Substitutions in a minibinder against a CarD-like regulator

The target is a CarD-like transcriptional regulator from Eubacteriales, possibly just one domain of it. The binder is an 82-residue miniprotein.

Target sequence: MFKINQYIVYNSMGVYKIVDIRTEELITNEKIQYYVLEPAFKDNMTIKIPVGNDKVLMRGVISKEDAVSVIEAMPKTETVWISNNKARTDSFMKALRSNECGQLVELIKLLHEEKVERTSLGKKLWKKDEDIMKVAERNLYEEFAIALKISPAEVLPFIREHVS

Starting binder: GESIMSIIRIAFENGDDHIDEEERREVARAIVEFLEYYHGIEIEFNNPSSYSDLDLDFIERVYLLFRDEVEEFFREYFRRRQ

Folding the sequences together gives this model.
Amino acid sequence: MFKINQYIVYNSMGVYKIVDIRTEELITNEKIQYYVLEPAFKDNMTIKIPVGNDKVLMRGVISKEDAVSVIEAMPKTETVWISNNKARTDSFMKALRSNECGQLVELIKLLHEEKVERTSLGKKLWKKDEDIMKVAERNLYEEFAIALKISPAEVLPFIREHVS
Amino acid sequence: GESIMSIIRIAFENGDDHIDEEERREVARAIVEFLEYYHGIEIEFNNPSSYSDLDLDFIERVYLLFRDEVEEFFREYFRRRQ
């Protein structure tokens, strides 16, 4: 069970802070316990998720040590571009839905390298690949920011320092 | 007269500057209702009387992640309103 003030990841929807845990009694005398979440980096909404809700995946934000390990492994990540658009989208969406930092790193690295190559030829990424990369970057950088206790804007500079 | 599903597709495929402010709010409400249903959660924006709480990044993320489910939900959503 997660604790008040803990940062968690809710599916692939970003990083949230548990600001309260409440119990309510229904008319049927059933008691429902739920987490009250706020986005870690925005002050625009509240989400209530019932405890034991099997439609939602919640996990804690990775530790600082695990974040550094993922970052240090980035240069060794092998990536292979998939030419077929549907097969590529299926692969990327699987990684995005898993929301595992190592898989997001692989996805972002692959798309960044392709974007650089296309830009050198006066071309752009396919819009769907660009949209996927944006969500993956936001999810990864938010989680790293919390794990490393820095702002999301500081994550990329931090990565560059640790892999050079 | 555009269906909400058509408005959503226009917003995400052609850009949200192709729809007016009322259509944008309707899209946002519909996407939030979808996610509340699909995940069994409750979502409340901090300024419900303000249109500036349209969180386009949140809405685009939901559509990207759950496109097929969103489209099925809206087919039923419109059927119930007929």

The site combines an exposed strand edge with a neighbouring helical surface. The binder's strand, Glu42 to Phe45, pairs with the target's backbone at Thr46 and Lys48. The end of binder helix 2 meets target Tyr10 and Val56, while helix 3 lies across target Met13, Leu96, Ile132 and Val135, with Lys42 and Arg138 nearby.

All structures and binding effects here are computed estimates that only experiments could confirm. Each round is compared with the template, the best design so far, and its substitutions are carried forward only if they improve on it.

1. F12R, F45I and N46Y together make little predicted difference. Binder Ile45 rests on target Met45 as the phenylalanine did. Tyr46 trades the hydrogen bonds to target Asp43 for one to Glu38, keeping its backbone pairing with Asn44. Binder Arg12 lands near the target's similarly charged Lys134 and Arg138. Gains and losses may cancel, or each may be minor.

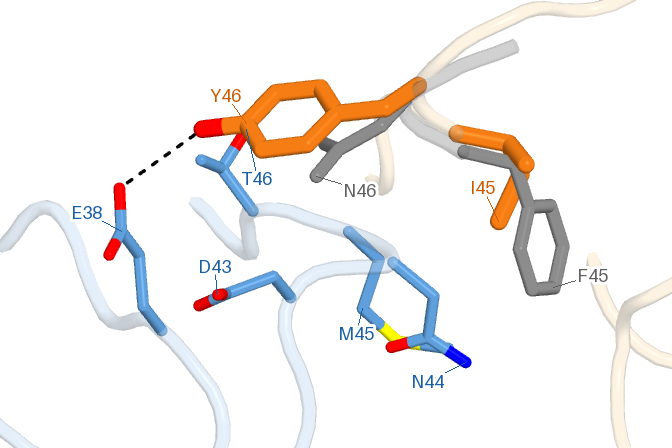
N46Y and F45I near target Glu38 and Asp43 to Thr46, with old side chains gray, new ones orange and target residues blue. Dashes in these pictures mark polar contacts in a single prediction; some don't hold up in repeat predictions, and the text doesn't count them.

2. H39F, I41T and R61S are expected to hurt. At the end of binder helix 2, His39 both hydrogen-bonds to target Tyr10 and lies against it, whereas Phe39 does neither, turning to Asn11 and Lys55. The smaller Thr41 also leaves Tyr10. In helix 3, Ser61 gives up target Met13 and Asn139, and binder Asp57 loses Arg138. The cost cannot be assigned to any one substitution.

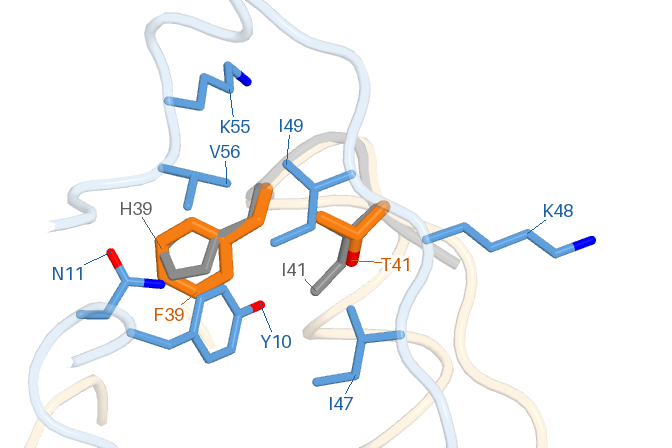
H39F and I41T with target Tyr10, Asn11, Ile47, Ile49, Lys55 and Val56.

3. L64V leaves predicted binding about where it was. The shorter side chain on binder helix 3 still reaches target Asp131, Ile132 and Val135, so this largely nonpolar patch seems content with either branched residue. Binder Ile41 slips off target Tyr10 along the way, with no evident net cost.

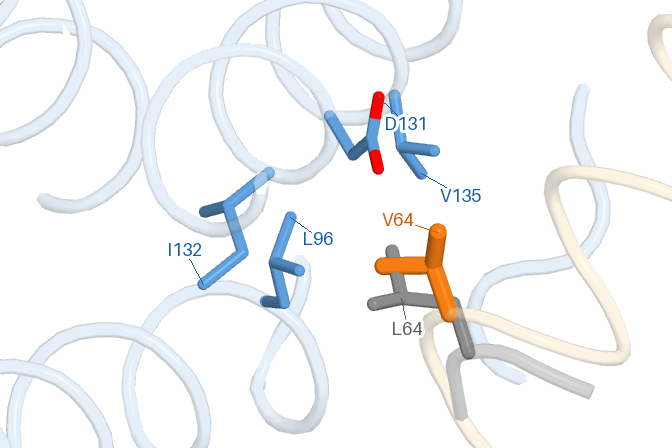
L64V facing target Leu96, Asp131, Ile132 and Val135.

4. With G40P, I43L and E44Y, the binder is much less likely to bind, by the model. The strand looks intact, since Leu43 still touches target Ile47 and Tyr44 still pairs with Thr46. However, Pro40 loses the backbone hydrogen bond to target Asn53, and the adjacent binder His39 lets go of both Tyr10 and Asn53. A rigid proline may distort this turn, though it is not tested alone.

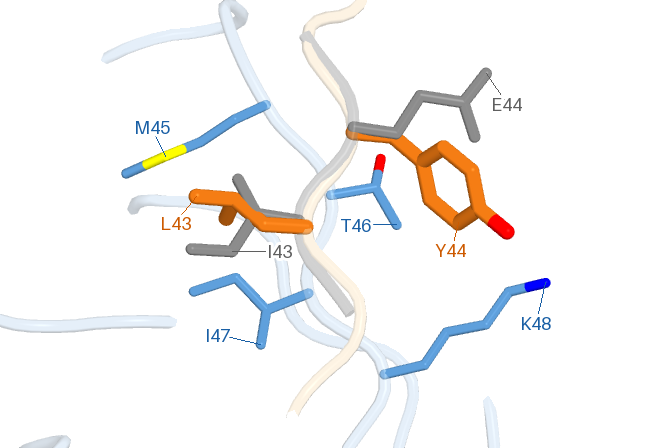
E44Y and I43L along the target strand from Met45 to Lys48.

5. D55Q, R61V and L65Q, all in binder helix 3, are predicted to destabilize the complex. Gln55 loses the aspartate's salt bridge to target Lys42 and hydrogen bond to Asn44. Val61 keeps nonpolar contact with target Met13 and Val135 but cannot make the arginine's hydrogen bonds. Gln65 gains a hydrogen bond to target Ser12, yet places a polar amide against Leu96. Any of these could contribute.

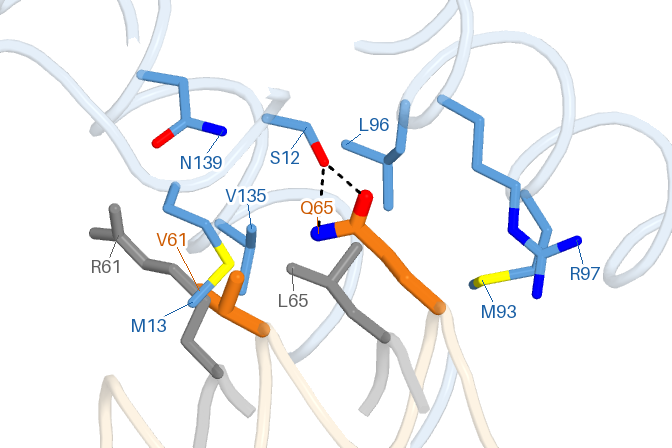
R61V and L65Q among target Ser12, Met13, Leu96, Arg97, Val135 and Asn139.

6. F45W is expected neither to help nor to hurt. The larger ring at the end of the binder's strand stays on target Met45 and adds contact with Asn44. Taken with the isoleucine in round 1, this suggests a position that accepts hydrophobic side chains of quite different shapes.

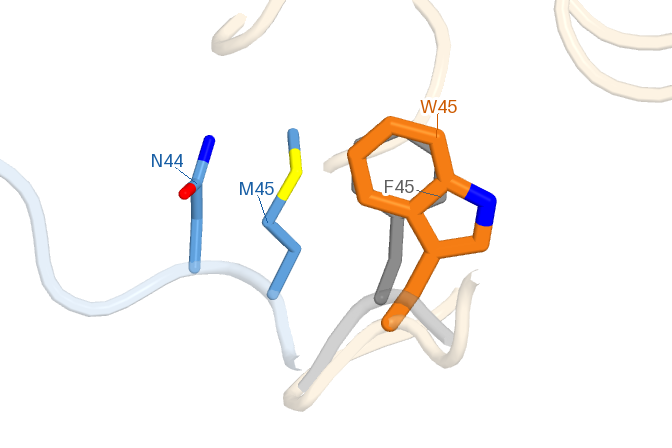
F45W beside target Asn44 and Met45.

7. H39N, I41A and F45M are expected to hurt badly. Binder Asn39 retains a hydrogen bond to target Tyr10 but no longer lies against it. Ala41 keeps only target Ile49, leaving Tyr10 and Ile47, while the methionine at binder position 45 preserves that position's contact. The likeliest cause is lost nonpolar cover around Tyr10 and Ile47, which a hydrogen bond apparently cannot replace.

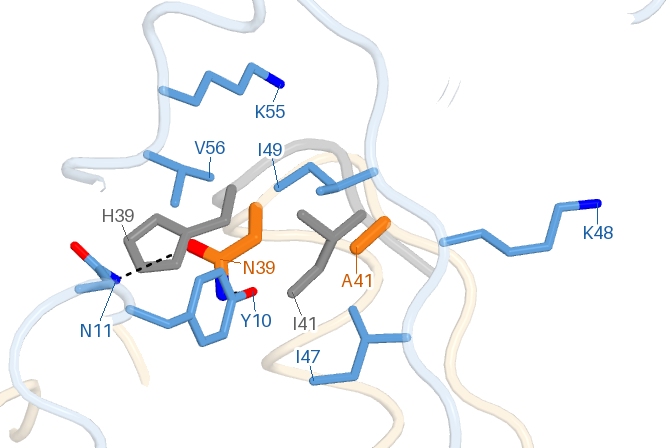
H39N and I41A near target Tyr10, Asn11, Ile47, Ile49 and Val56.

8. H39G on its own is predicted to destabilize the complex severely. The binder's backbone still bonds to target Asn53, but all of the side chain's interactions with Tyr10 and Val56 disappear, and binder Ile41 also comes away from Tyr10. This isolates His39 as important, probably because its ring supplies both a flat contact surface and a hydrogen-bonding nitrogen. Glycine may also loosen the helix end.

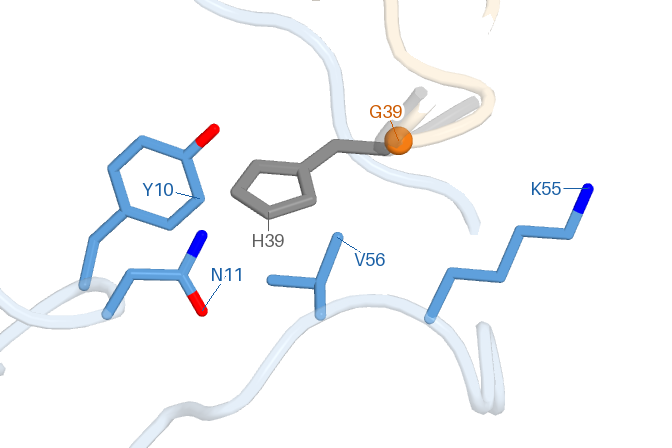
H39G opposite target Tyr10, Asn11, Lys55 and Val56.

9. The model makes the combination of Y38K, H39Y and N46K less likely to bind. Binder position 38 only grazes target Lys55 with either residue. Tyr39 behaves like the earlier phenylalanine, meeting target Asn11, Lys55 and Val56 while missing Tyr10. Binder Lys46 forms salt bridges with target Glu38 and Asp43, but these evidently fail to make up for what is lost, most plausibly at position 39.

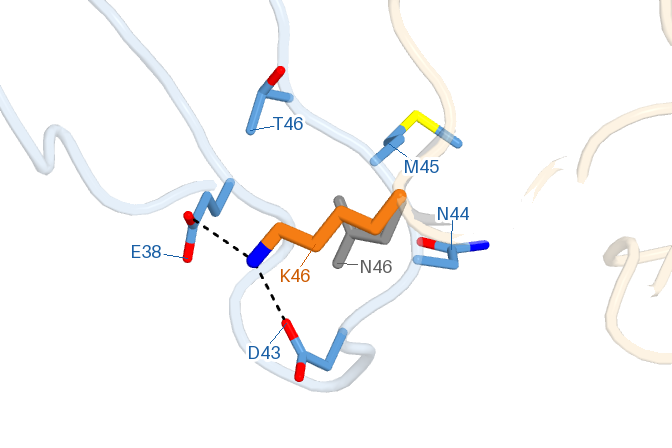
N46K with target Glu38 and Asp43 to Thr46.

10. E44V, R61V and L65F are expected to weaken binding. Binder Val44 keeps its backbone pairing with target Thr46. Val61 again loses the hydrogen bonds to target Met13 and Asn139, and binder Asp57 loses its salt bridge to Arg138. Phe65 spreads onto target Met93 and Arg97 but forfeits the backbone bond to Arg97. The added hydrophobic surface does not appear to repay the polar losses.

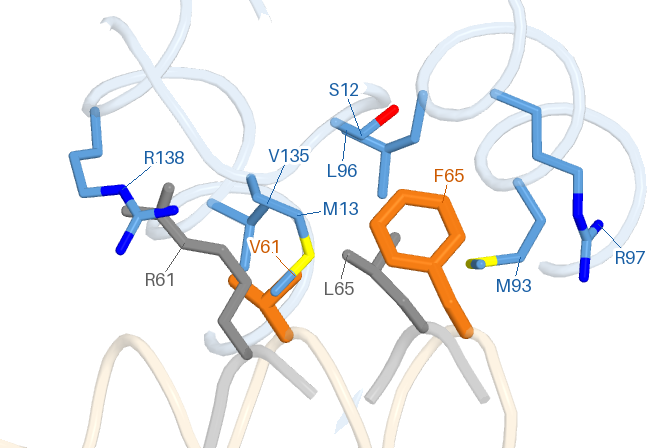
R61V and L65F among target Met13, Met93, Leu96, Arg97, Val135 and Arg138.

11. For L35M, N46D and D55G, the prediction hardly moves. Binder position 35 remains marginal to the interface. Asp46 keeps only the backbone pairing with target Asn44, and Gly55 drops the links to Lys42 and Asn44. Those side-chain interactions therefore look dispensable, which suggests that losing Asp55's contacts is not the main problem in round 5.

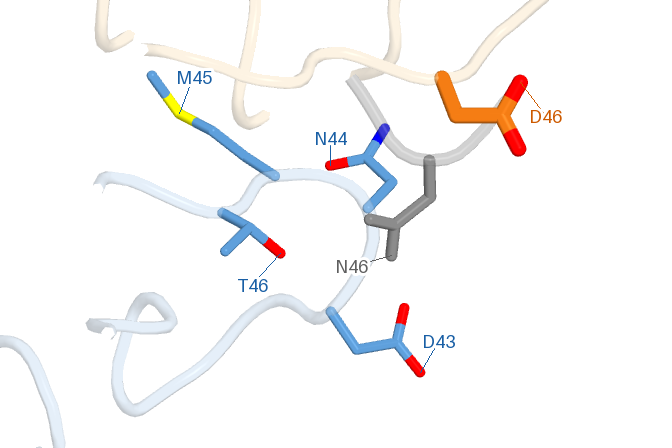
N46D next to target Asp43, Asn44, Met45 and Thr46.

12. L54G is predicted to stabilize the complex and becomes part of the template. Leu54, in binder helix 3, makes no lasting contact with the target, and the glycine only brushes Lys42 and Asn44. Nearby, binder Phe58 gains target Ile47 as binder Ile43 eases off it. Removing bulk may let the helix settle differently, but the contacts do not clearly explain the gain.

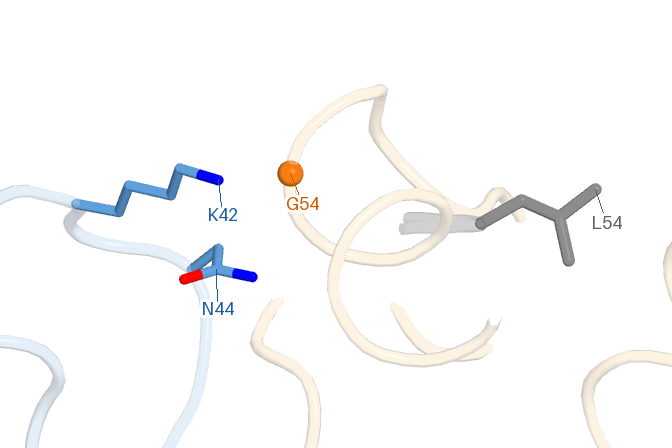
L54G near target Lys42 and Asn44, with the old binder superimposed on the new pose.

13. H39F, now made alone, is expected to hurt. Binder Phe39 keeps target Val56 and the backbone bond to Asn53, and picks up Asn11 and Lys55, but loses all contact with Tyr10. An aromatic ring is evidently not enough: histidine's size and polarity seem to fit together here. This substitution could account for at least part of the decline in round 2.

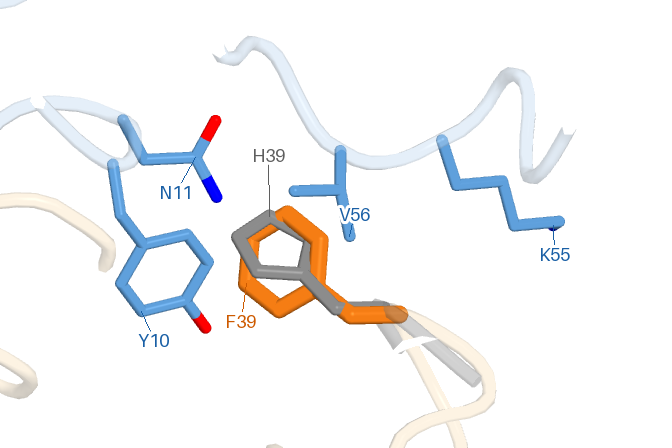
H39F among target Tyr10, Asn11, Lys55 and Val56.

14. D20S, E42V and D53E leave the binder less likely to bind, by the model. Binder positions 20 and 53 have no consistent target contact before or after. Val42 preserves the backbone pairing with target Lys48 but loses the long glutamate's contact with that residue. Elsewhere, binder His39 no longer lies against target Tyr10, Gly40 loses Asn53, and Asp57 loses Lys42, suggesting a small shift across the interface.

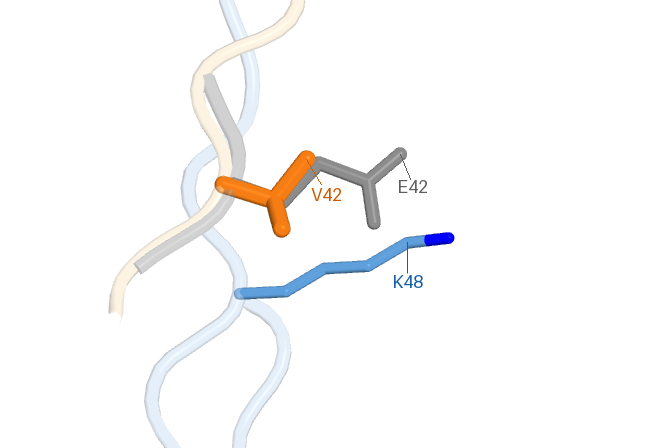
E42V beside target Lys48.

15. A less stable complex is predicted for I43L, E44A and D57T. On the binder's strand, Leu43 restores firm contact with target Ile47, and Ala44 still pairs with Thr46. The visible loss is in helix 3, where neutral Thr57 cannot make the aspartate's salt bridges to target Lys42 and Arg138. That missing charge is the best suspect, though it is not isolated.

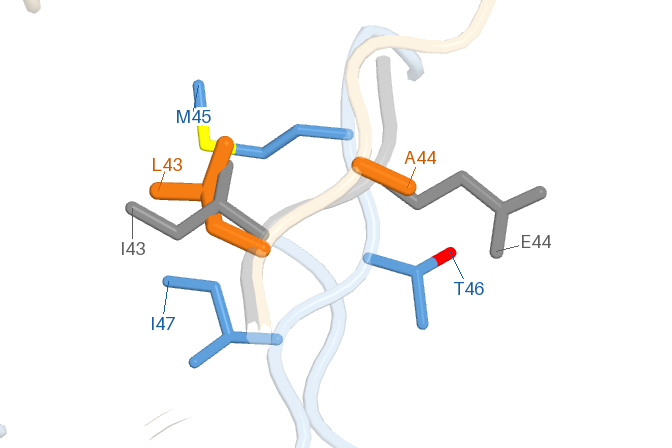
E44A and I43L alongside target Met45, Thr46 and Ile47.

16. N46K by itself has no appreciable predicted effect. The binder's lysine replaces a hydrogen bond to the backbone of target Asp43 with a salt bridge to its side chain, and the pairing with Asn44 persists. An ion pair at a loop edge may gain little over contact with water. This also points toward the other substitutions as the trouble in round 9.

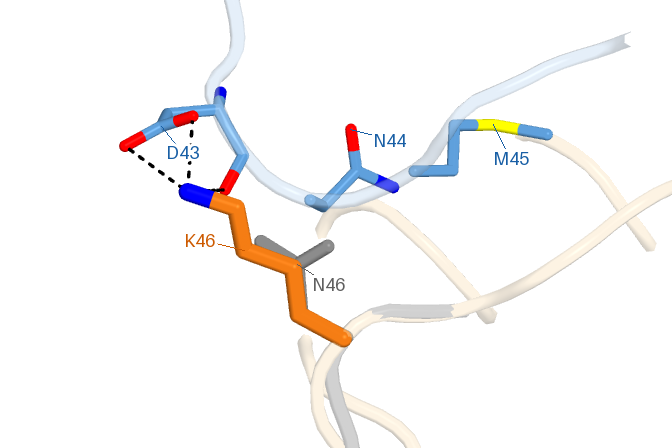
N46K near target Asp43, Asn44 and Met45.

17. Y37F, F45Y and N46V are expected to hurt. Local changes are modest: binder position 37 still skims target Lys55, Tyr45 stays on Met45, and Val46 loses the bond to Asp43 while adding contact with Met45. Farther away, binder Asp57 loses target Lys42, and Phe58 loses Ile47 as Ile43 regains it. Since positions 45 and 46 tolerate other changes, these indirect effects may matter more, but the cause is uncertain.

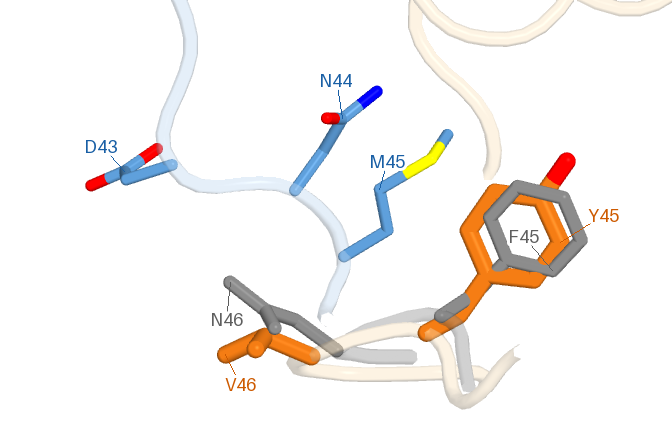
N46V and F45Y by target Asp43, Asn44 and Met45.

18. F12Q, G40D and R61S are expected to help, and all are kept in the template. Binder Gln12 gives up only a glancing contact with target Lys127, and Asp40 maintains the backbone bond to Asn53. Ser61 loses the arginine's contacts with target Met13, Val135 and Asn139, but hydrogen-bonds to Arg138 where there was a clash of positive charges. Binder Asp57 gains a salt bridge to target Lys134. Better charge matching is a plausible explanation, although R61S is never isolated and also appears in the unfavorable round 2, where it lacks that hydrogen bond and His39 is replaced.

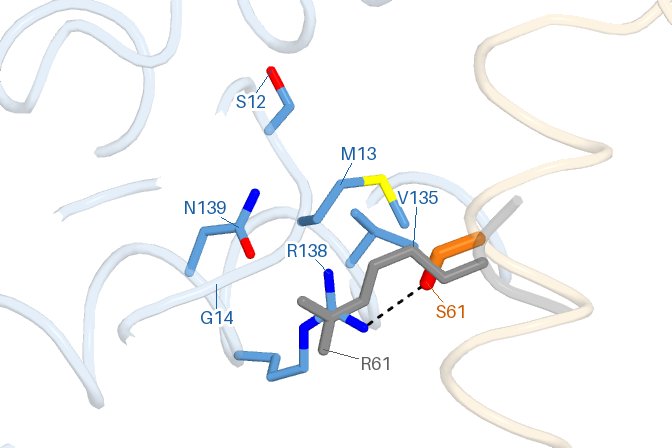
R61S with target Ser12, Met13, Val135, Arg138 and Asn139.

The best design overall is the one from round 18, carrying F12Q, G40D, L54G and R61S. It is predicted to bind better than the starting design, with a confidently modelled interface.

Final binder: GESIMSIIRIAQENGDDHIDEEERREVARAIVEFLEYYHDIEIEFNNPSSYSDGDLDFIESVYLLFRDEVEEFFREYFRRRQ

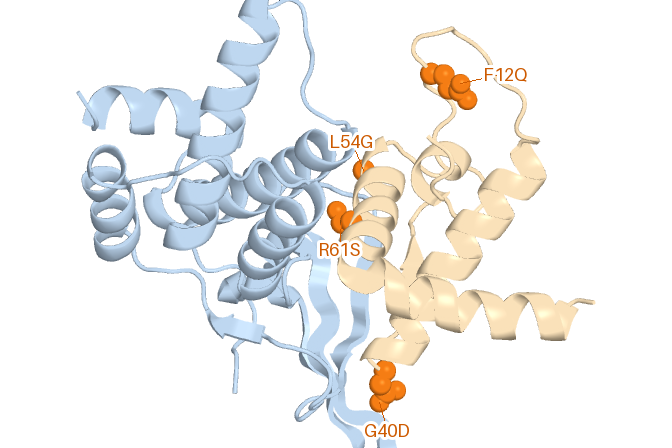
The final complex, with the target pale blue, the binder pale orange and side chains that differ from the start as orange spheres.

So what does this target want? Most clearly, the predictions favor histidine at binder position 39, lying against target Tyr10 and Val56 and hydrogen-bonding to Tyr10. Every design that replaces it fares worse. Next to it, they favor a turn that keeps its backbone bonds to target Asn53, as glycine or aspartate at position 40 does, and a full-sized hydrophobe at 41 for target Ile47 and Ile49. Proline at 40 and small residues at 41 are best avoided, though that evidence comes from combined substitutions.

The binder's strand should keep its backbone pairing with the target, with Glu42 beside target Lys48 and nonpolar residues at 43 and 45. Positions 45 and 46 allow variety, but extra contacts there bring no predicted gain.

On binder helix 3, the predictions favor glycine over leucine at 54 and an acidic residue at 57, facing the target's basic Lys42, Lys134 and Arg138. Serine at 61 suits the best design, whereas valine appears only in poorer ones. The helix's nonpolar contacts come from Phe58 on target Met13, Met45 and Ile47, leucine or valine at 64 on Ile132 and Val135, and Leu65 on Leu96. Above all, the predictions argue against giving up the fit at target Tyr10 for more contacts at the edges.